User: The target is a winged helix-turn-helix domain-containing protein from Candidatus Altarchaeota.

Target sequence: MDISSETGTTAGKVYSLLESQESREARLSEVKKQVGGRYVDYALGWLLRENKISIESRGKTSIVRLN

Starting nanobody, numbered sequentially: QVQLQESGGGLVQAGGSLRLSCAASGTSESPAIMGWYRQAPGKEREFVATIGLYGRTKYADSVKGRFTISRDNAKNTVYLQMNSLKPEDTAVYYCAVTFDFFARALGEDAYWGQGTQVTVSS

Computed backbone of the complex, before any changes:
């Protein structure tokens, strides 16, 4: 599986994880832990650029939310 | 080639229980959504239940409280525990999966099994 395909699959898993939460959000560290994979940061960037998620920093903690 | 194999169907008296299983093979990826639809003779196929990779479940109103969907991601297998069965539950039950992680439901682009007959007698 090439980088583009693996990044796309990882993005789908991030989306699916957030969609599974009642609040539609999770800590960034938890997203990375549960989804995993070597391209999770690329996947997050793609989802941000596509306006599918938002990331809010609160001090040392970041929250990822479905738009 | 993704292949789906349903099992666990059969004939059962009203009030009884059955457990359906469906194993997905021919893929190393876990499906994004796994689920069950059913079709009674002369009726349209209807949604029964789905479960996502991270455990989110959805149920048709007609089965809530009686049916429980679950999955074993290590085995790529989805289960449907059917309790308090009624004659109205008689149908061919179809397993379906999608690998589209952005899907919210199983659609026409899903992979479908051949179905297993469930018959609930009075």
């Amino acid at each position: 599986m090439d980088i583009s395909s693996e990044t796309g699959t990882t993005a789908g898993k991030v989306y699916s994880l957030l969609e599974s939460q009642e609040s539609r959000e999770a800590r960034l560290s938890e997203v990375k832990k549960q989804v995993g994979g070597r391209y999770v940061d690329y996947a997050l960037g793609w989802l941000l650029r596509e306006n599918k998620i938002s990331i809010e920093s609160r001090g040392k903690t970041s929250i990822v939310r479905l738009n | 080639q993704v292949q789906l194999q349903e099992s666990g169907g059969g004939l059962v008296q009203a009030g009884g229980s059955l457990r359906l299983s469906c194993a997905a093979s021919g893929t190393s990826e876990s499906p994004a959504i796994m689920g069950w639809y059913r079709q009674a003779p002369g009726k349209e196929r209807e949604f029964v239940a789905t479960i996502g990779l991270y455990g989110r479940t959805k149920y048709a109103d007609s089965v809530k409280g009686r049916f429980t969907i679950s999955r074993d991601n290590a085995k790529n297998t989805v289960y449907l525990q059917m309790n308090s069965l009624k004659p109205e539950d008689t149908a061919v039950y179809y397993c379906a999966v999608t690998f589209d992680f952005f899907a919210r439901a199983l659609g026409e682009d899903a992979y479908w099994g051949q179905g297993t007959q469930v018959t609930v007698s009075s």

Expert: All structures and outcomes here are predicted by a model, and none has been checked by experiment.

User: What do F102W and A105S do to the starting nanobody?

Expert: Together they bring a predicted gain in binding and become the reference, the design that later rounds build on. In CDR3, Trp102 keeps the phenylalanine's contacts with the target's Ala11, Gly12, Tyr15, Trp46 and Lys52, though not Leu47. Its broader ring may suit this largely nonpolar patch. Position 105 has no lasting target contact before or after, but neither substitution is tested alone.

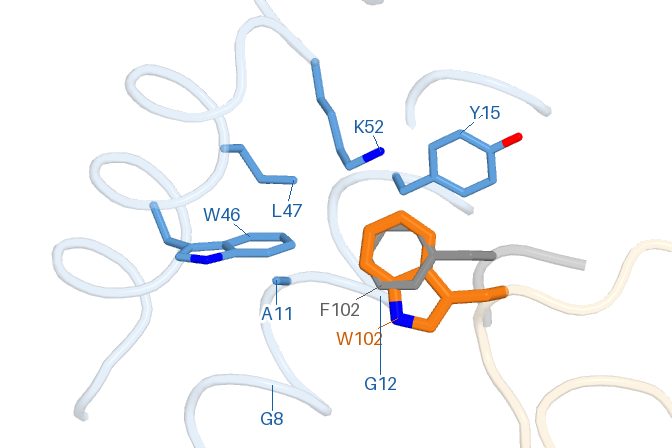
F102W near the target's Ala11, Gly12, Tyr15 and Trp46, with the old side chain gray, the new one orange and target residues blue. Each close-up shows one of several predicted models, with close polar atoms joined by dashes; the discussion ignores those that don't recur across predictions.

User: What about L53F in CDR2?

Expert: Predicted binding is essentially unchanged, so Leu53 stays. The leucine rests against the target's Lys13, whereas phenylalanine finds no steady partner, and the binder's Phe101 also loses touch with target Thr9. These contacts seem to matter little here.

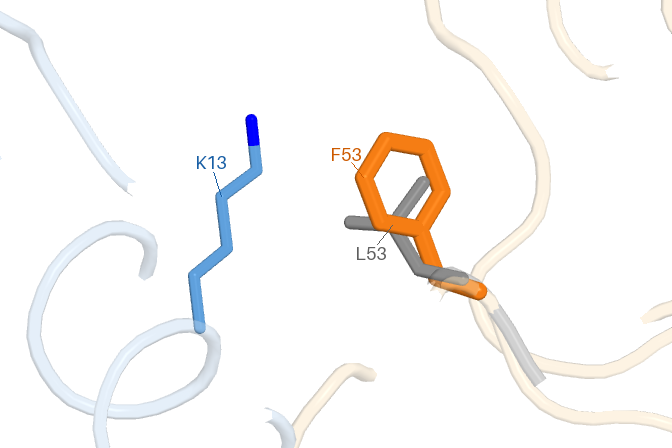
L53F with the target's Lys13.

User: How do L53I, F101V and W102H fare together?

Expert: They cause a large predicted loss and are dropped. The model cannot place this variant reliably, so its contacts are unknown. In the reference, the binder's Phe101 covers target Thr9, Gly12 and Lys13, while Trp102 covers the neighboring patch. Shrinking both may remove too much contact surface, though L53I could contribute too.

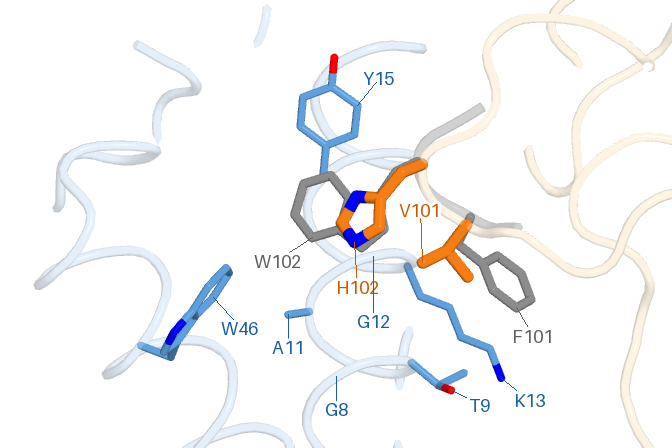
W102H and F101V laid onto the earlier design's pose, near the target's Thr9, Gly12, Tyr15 and Trp46.

User: And F101T alone?

Expert: Predicted binding is greatly improved, and this becomes the reference. Thr101 still lies against the target's Gly12 and Lys13, but now hydrogen-bonds to the backbone of Thr9, while its own backbone bonds to target Ser16. The binder's Trp102 also gains a hydrogen bond to the backbone of target Gly8. Glycine leaves the helix exposed at position 12, so a small, hydroxyl-bearing residue plausibly lets CDR3 settle closer than a bulky ring does.

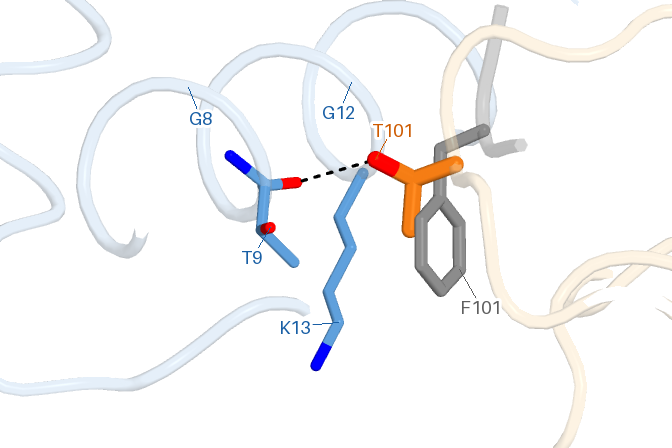
F101T beside the target's Gly8, Thr9, Gly12 and Lys13.

User: What happens with I33L, G52N and R56G?

Expert: The combination is predicted to improve binding, and all three carry forward into the new reference. In CDR2, Gly52 had no steady contact, whereas Asn52 hydrogen-bonds to the target's Ser20 and the backbone of Ser16. Arg56 only grazed target Glu19 and Ser20 by this stage, and Gly56 bonds to Ser20 through its backbone. The binder's Leu53 loosens from target Lys13, and position 33 in CDR1 stays off the interface. The new hydrogen bonds are a likely explanation, but the credit cannot be divided.

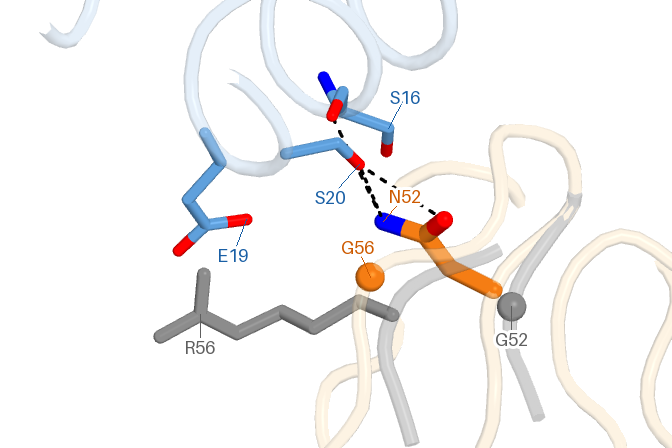
R56G and G52N with the target's Ser16, Glu19 and Ser20.

User: Do S28T and E108D make a difference?

Expert: The model sees about the same binding, so the reference stands. Both substitutions are conservative, and neither position 28 in CDR1 nor 108 in CDR3 engages the target before or after.

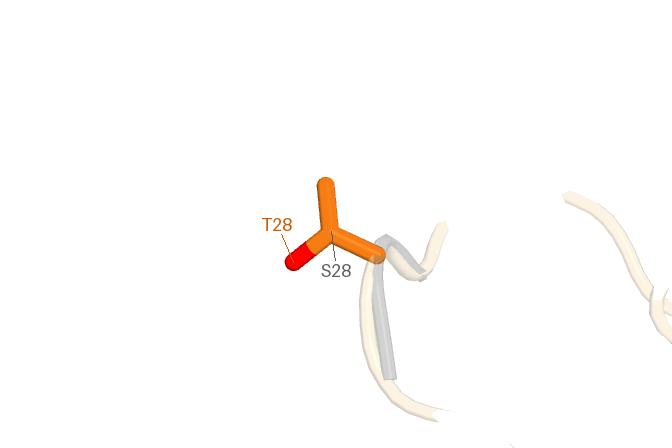
S28T, with no target residue close enough to draw.

User: What comes of E29D, T101F and W102F?

Expert: This variant is much less likely to bind, by the model, and is set aside. Phe101 touches the target's Thr9, Gly12 and Lys13 and keeps the backbone bond to Ser16, but lacks the hydroxyl to bond with Thr9. Phe102 loses the hydrogen bond to target Gly8, having no ring NH, and also the Leu47 contact. Position 29 in CDR1 makes no steady contact either way, which points toward the CDR3 changes.

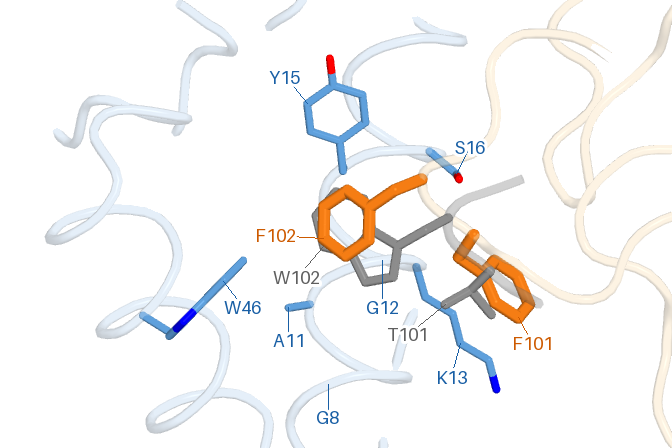
W102F and T101F near the target's Gly8, Gly12, Lys13, Tyr15 and Trp46.

User: How about N52D, Y54R and R104Y?

Expert: Predicted binding is sharply reduced, so none is kept. No dependable bound arrangement emerges, and three contact points change at once. The binder's Asn52 loses its amide donor, and Tyr54 loses the ring that lies against target Lys13, Ser16 and Leu17. Arg104 in CDR3, which hydrogen-bonds to target Ser16 and forms a salt bridge with Glu19, loses its charge. Any of these could be responsible.

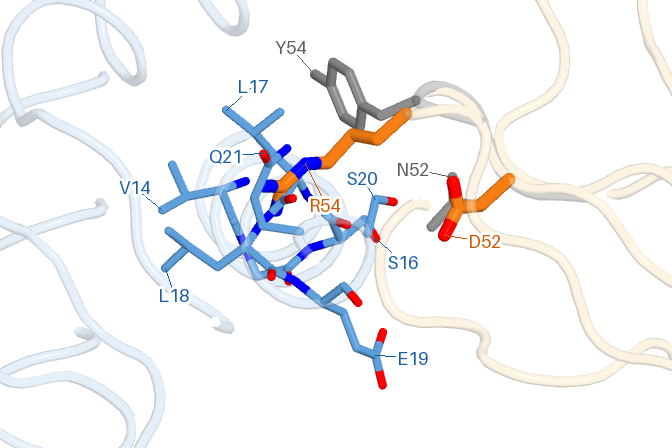
Y54R and N52D laid onto the earlier design's pose, near the target's Ser16, Leu17, Glu19 and Ser20.

User: What does Y54R do by itself?

Expert: It is predicted to impair binding severely, and Tyr54 stays. The variant's position on the target is uncertain. Tyrosine offers a flat face to the target's Leu17 and the hydrocarbon stem of Lys13, which flexible, positively charged arginine probably cannot match. This substitution alone could account for the previous round's loss.

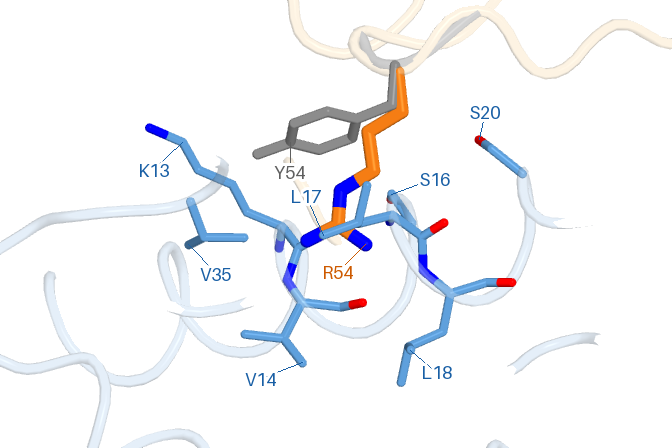
Y54R laid onto the earlier design's pose, near the target's Lys13, Ser16 and Leu17.

User: And Y54I?

Expert: The result is a large predicted loss, with no trustworthy placement, and the reference holds. Isoleucine is uncharged, so charge cannot be the whole explanation at this position. Its short, branched side chain may fail to span the target's Lys13, Ser16 and Leu17.

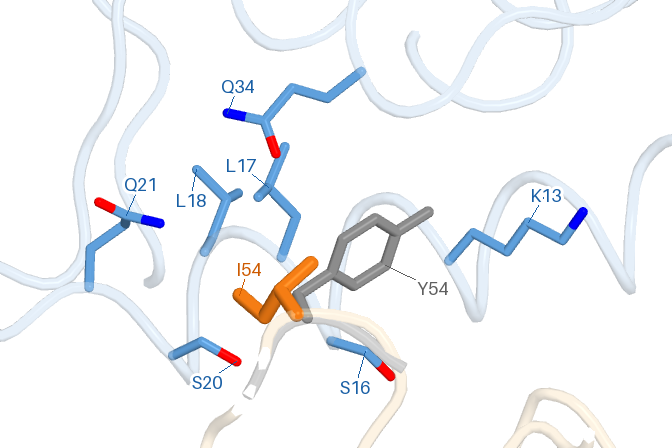
Y54I laid onto the earlier design's pose, near the target's Lys13, Ser16 and Leu17.

User: What is the effect of G55M, T101P and R104F?

Expert: By the model, binding becomes far less likely, and the set is discarded. The complex is too uncertain to read contacts from. Pro101 has neither threonine's hydroxyl nor a backbone NH, and Phe104 cannot form a salt bridge with target Glu19. Met55 adds bulk in CDR2 where glycine just brushes target Ser20. Their separate effects are unknown.

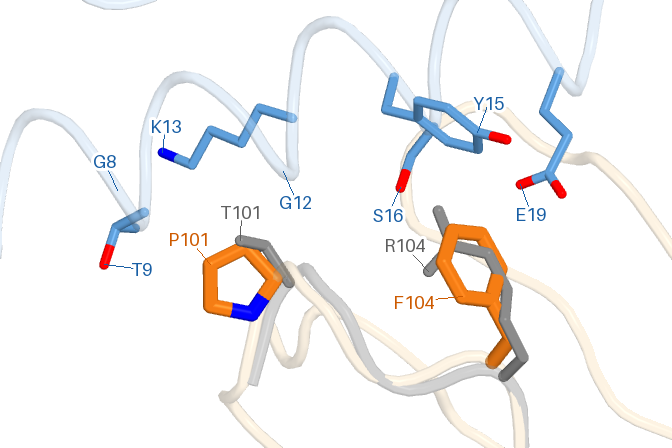
R104F and T101P laid onto the earlier design's pose, near the target's Thr9, Gly12, Ser16 and Glu19.

User: How does Y54L compare with the reference?

Expert: Predicted binding falls steeply, so tyrosine is retained. Again the model finds no convincing way to seat the nanobody. Leucine branches differently from isoleucine yet fares similarly, suggesting that hydrophobicity alone is insufficient against the target's Lys13 and Leu17. Tyrosine's reach and flat ring probably matter, though no other aromatic residue is tried here.

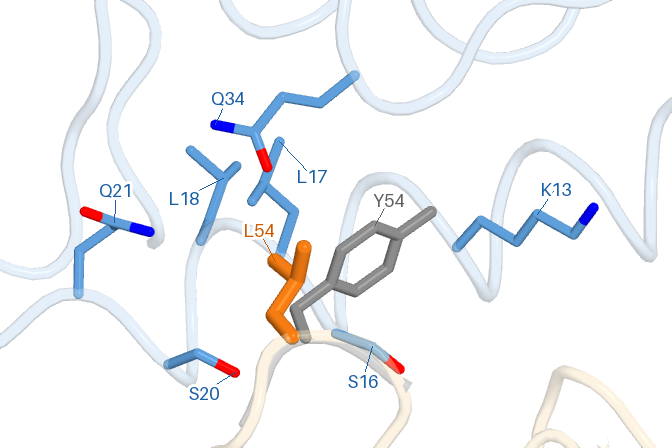
Y54L laid onto the earlier design's pose, near the target's Lys13, Ser16 and Leu17.

User: What about N52L with L53V?

Expert: The pair gives a predicted loss and is not adopted. Leu52 rests against the target's Ser16 and Glu19 but cannot make asparagine's hydrogen bonds to Ser16 and Ser20. The backbone bond from the binder's Thr101 to target Ser16 also disappears. Position 53 merely trades a faint contact with target Lys13 for one with Ser16, so position 52 is the likelier cause, although it is not isolated.

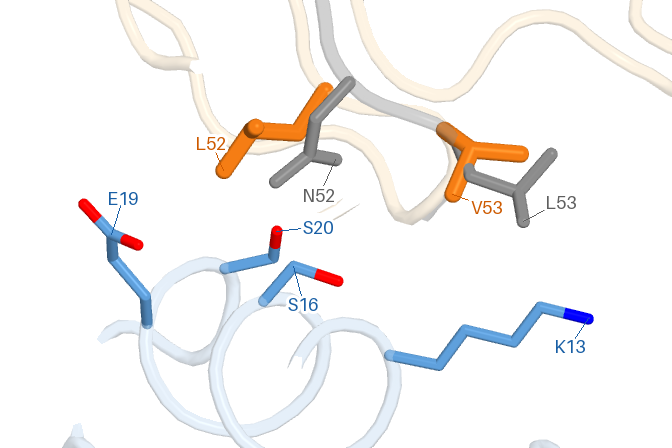
N52L and L53V with the target's Lys13, Ser16, Glu19 and Ser20.

User: And N52Y?

Expert: Predicted binding is greatly reduced, and Asn52 remains. The model gives no reliable geometry for this complex. Tyrosine can hydrogen-bond, but its hydroxyl sits beyond a bulky ring that probably does not fit where the compact amide meets the target's Ser16 and Ser20.

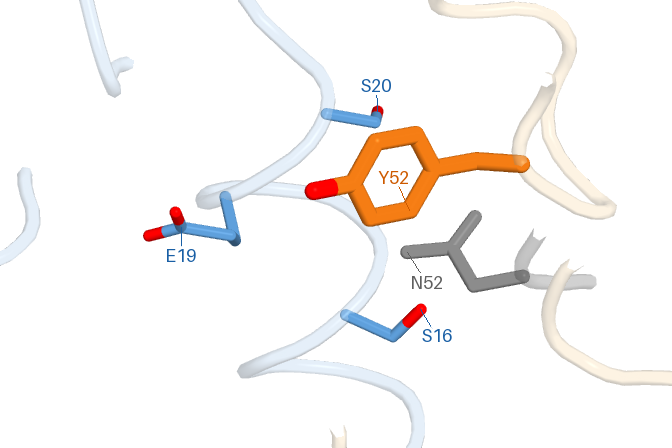
N52Y near the target's Ser16, Glu19 and Ser20.

User: What do N52D, G55S and T101I do?

Expert: They are predicted to impair binding heavily, leaving the reference in place. With no credible docked structure, the cause is open. Asp52 cannot donate a side-chain hydrogen bond to the backbone of target Ser16, and brings negative charge near Glu19. Ile101 lacks the hydroxyl for target Thr9, and Ser55 may restrict the CDR2 turn.

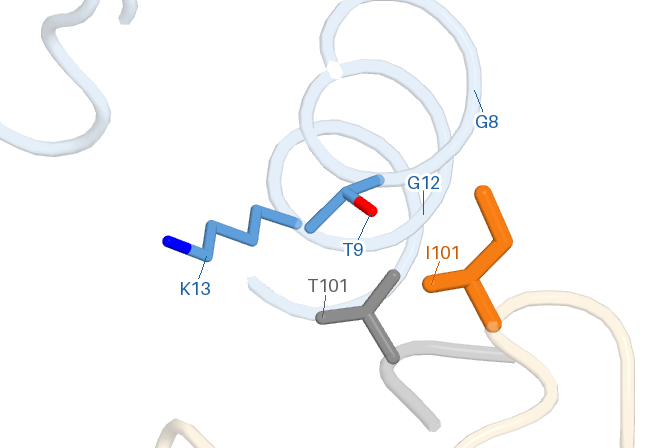
T101I near the target's Gly8, Thr9, Gly12 and Lys13.

User: How does N52T fare?

Expert: It is less likely to bind, by the model, and is not kept. Thr52 only skims the target's Ser16, and the hydrogen bonds that asparagine made are gone. The binder's Thr101 also loses its backbone bond to Ser16, as in the variant with Leu52. Being small and polar is apparently not enough, and asparagine's reach may help position both loops.

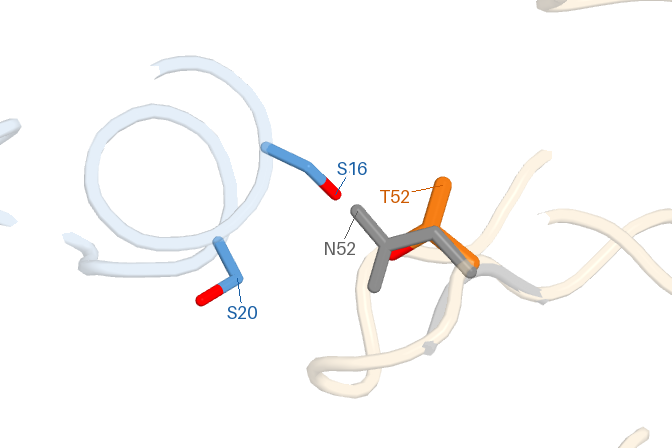
N52T with the target's Ser16 and Ser20.

User: What about T101F and W102F without E29D?

Expert: There is a large predicted loss, so the reference is kept. The hydrogen bonds to the backbone of target Gly8 and Thr9 vanish, and Phe102 touches Ala11, Gly12 and Tyr15 but no longer Trp46 or Leu47. A new contact between the binder's Arg104 and target Tyr15 does not compensate. E29D is therefore not needed for the earlier drop. The outcome fits the predicted gain from F101T alone, while the share due to position 102 remains unresolved.

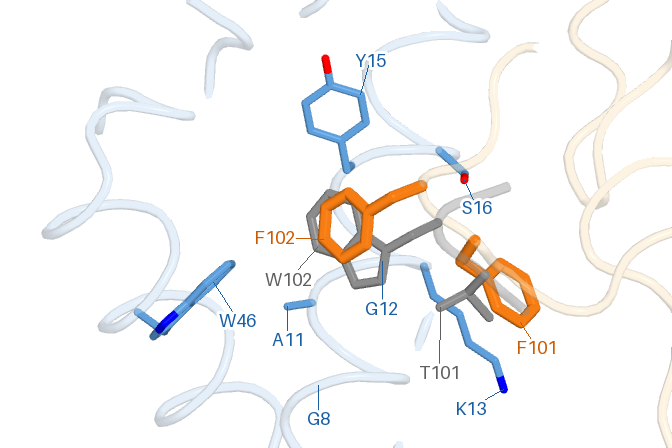
W102F and T101F beside the target's Gly8, Gly12, Tyr15, Ser16 and Trp46.

User: Which design is best overall?

Expert: The one carrying I33L, G52N, R56G, F101T, F102W and A105S. Its predicted binding is greatly improved over the start, and the model is confident in its interface.

Final sequence: QVQLQESGGGLVQAGGSLRLSCAASGTSESPALMGWYRQAPGKEREFVATINLYGGTKYADSVKGRFTISRDNAKNTVYLQMNSLKPEDTAVYYCAVTFDTWARSLGEDAYWGQGTQVTVSS

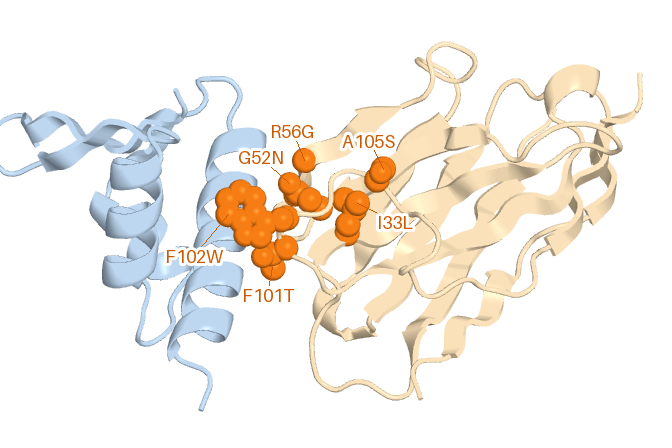
The final complex, with the target pale blue, the binder pale orange and side chains that differ from the start as orange spheres.

User: What does this target want from a binder?

Expert: The predictions favor hydrogen bonds along the target's Gly8 to Ser20 stretch, flanked by aromatic contacts. In CDR3, they favor small, hydroxyl-bearing Thr101 for the backbone of target Thr9, and Trp102 to bond with Gly8 and cover Ala11, Gly12, Tyr15, Trp46 and Leu47. Positively charged Arg104 pairs with target Glu19, though it is never varied alone. In CDR2, they favor Asn52's compact amide for target Ser16 and Ser20, Tyr54's ring across Lys13, Ser16 and Leu17, and Gly56's backbone against Ser20.

The predictions argue against phenylalanine at binder position 101, arginine or branched aliphatic residues at 54, and tyrosine, threonine or probably leucine at 52. Positions 28, 53 and 108 show little to gain from the substitutions tried.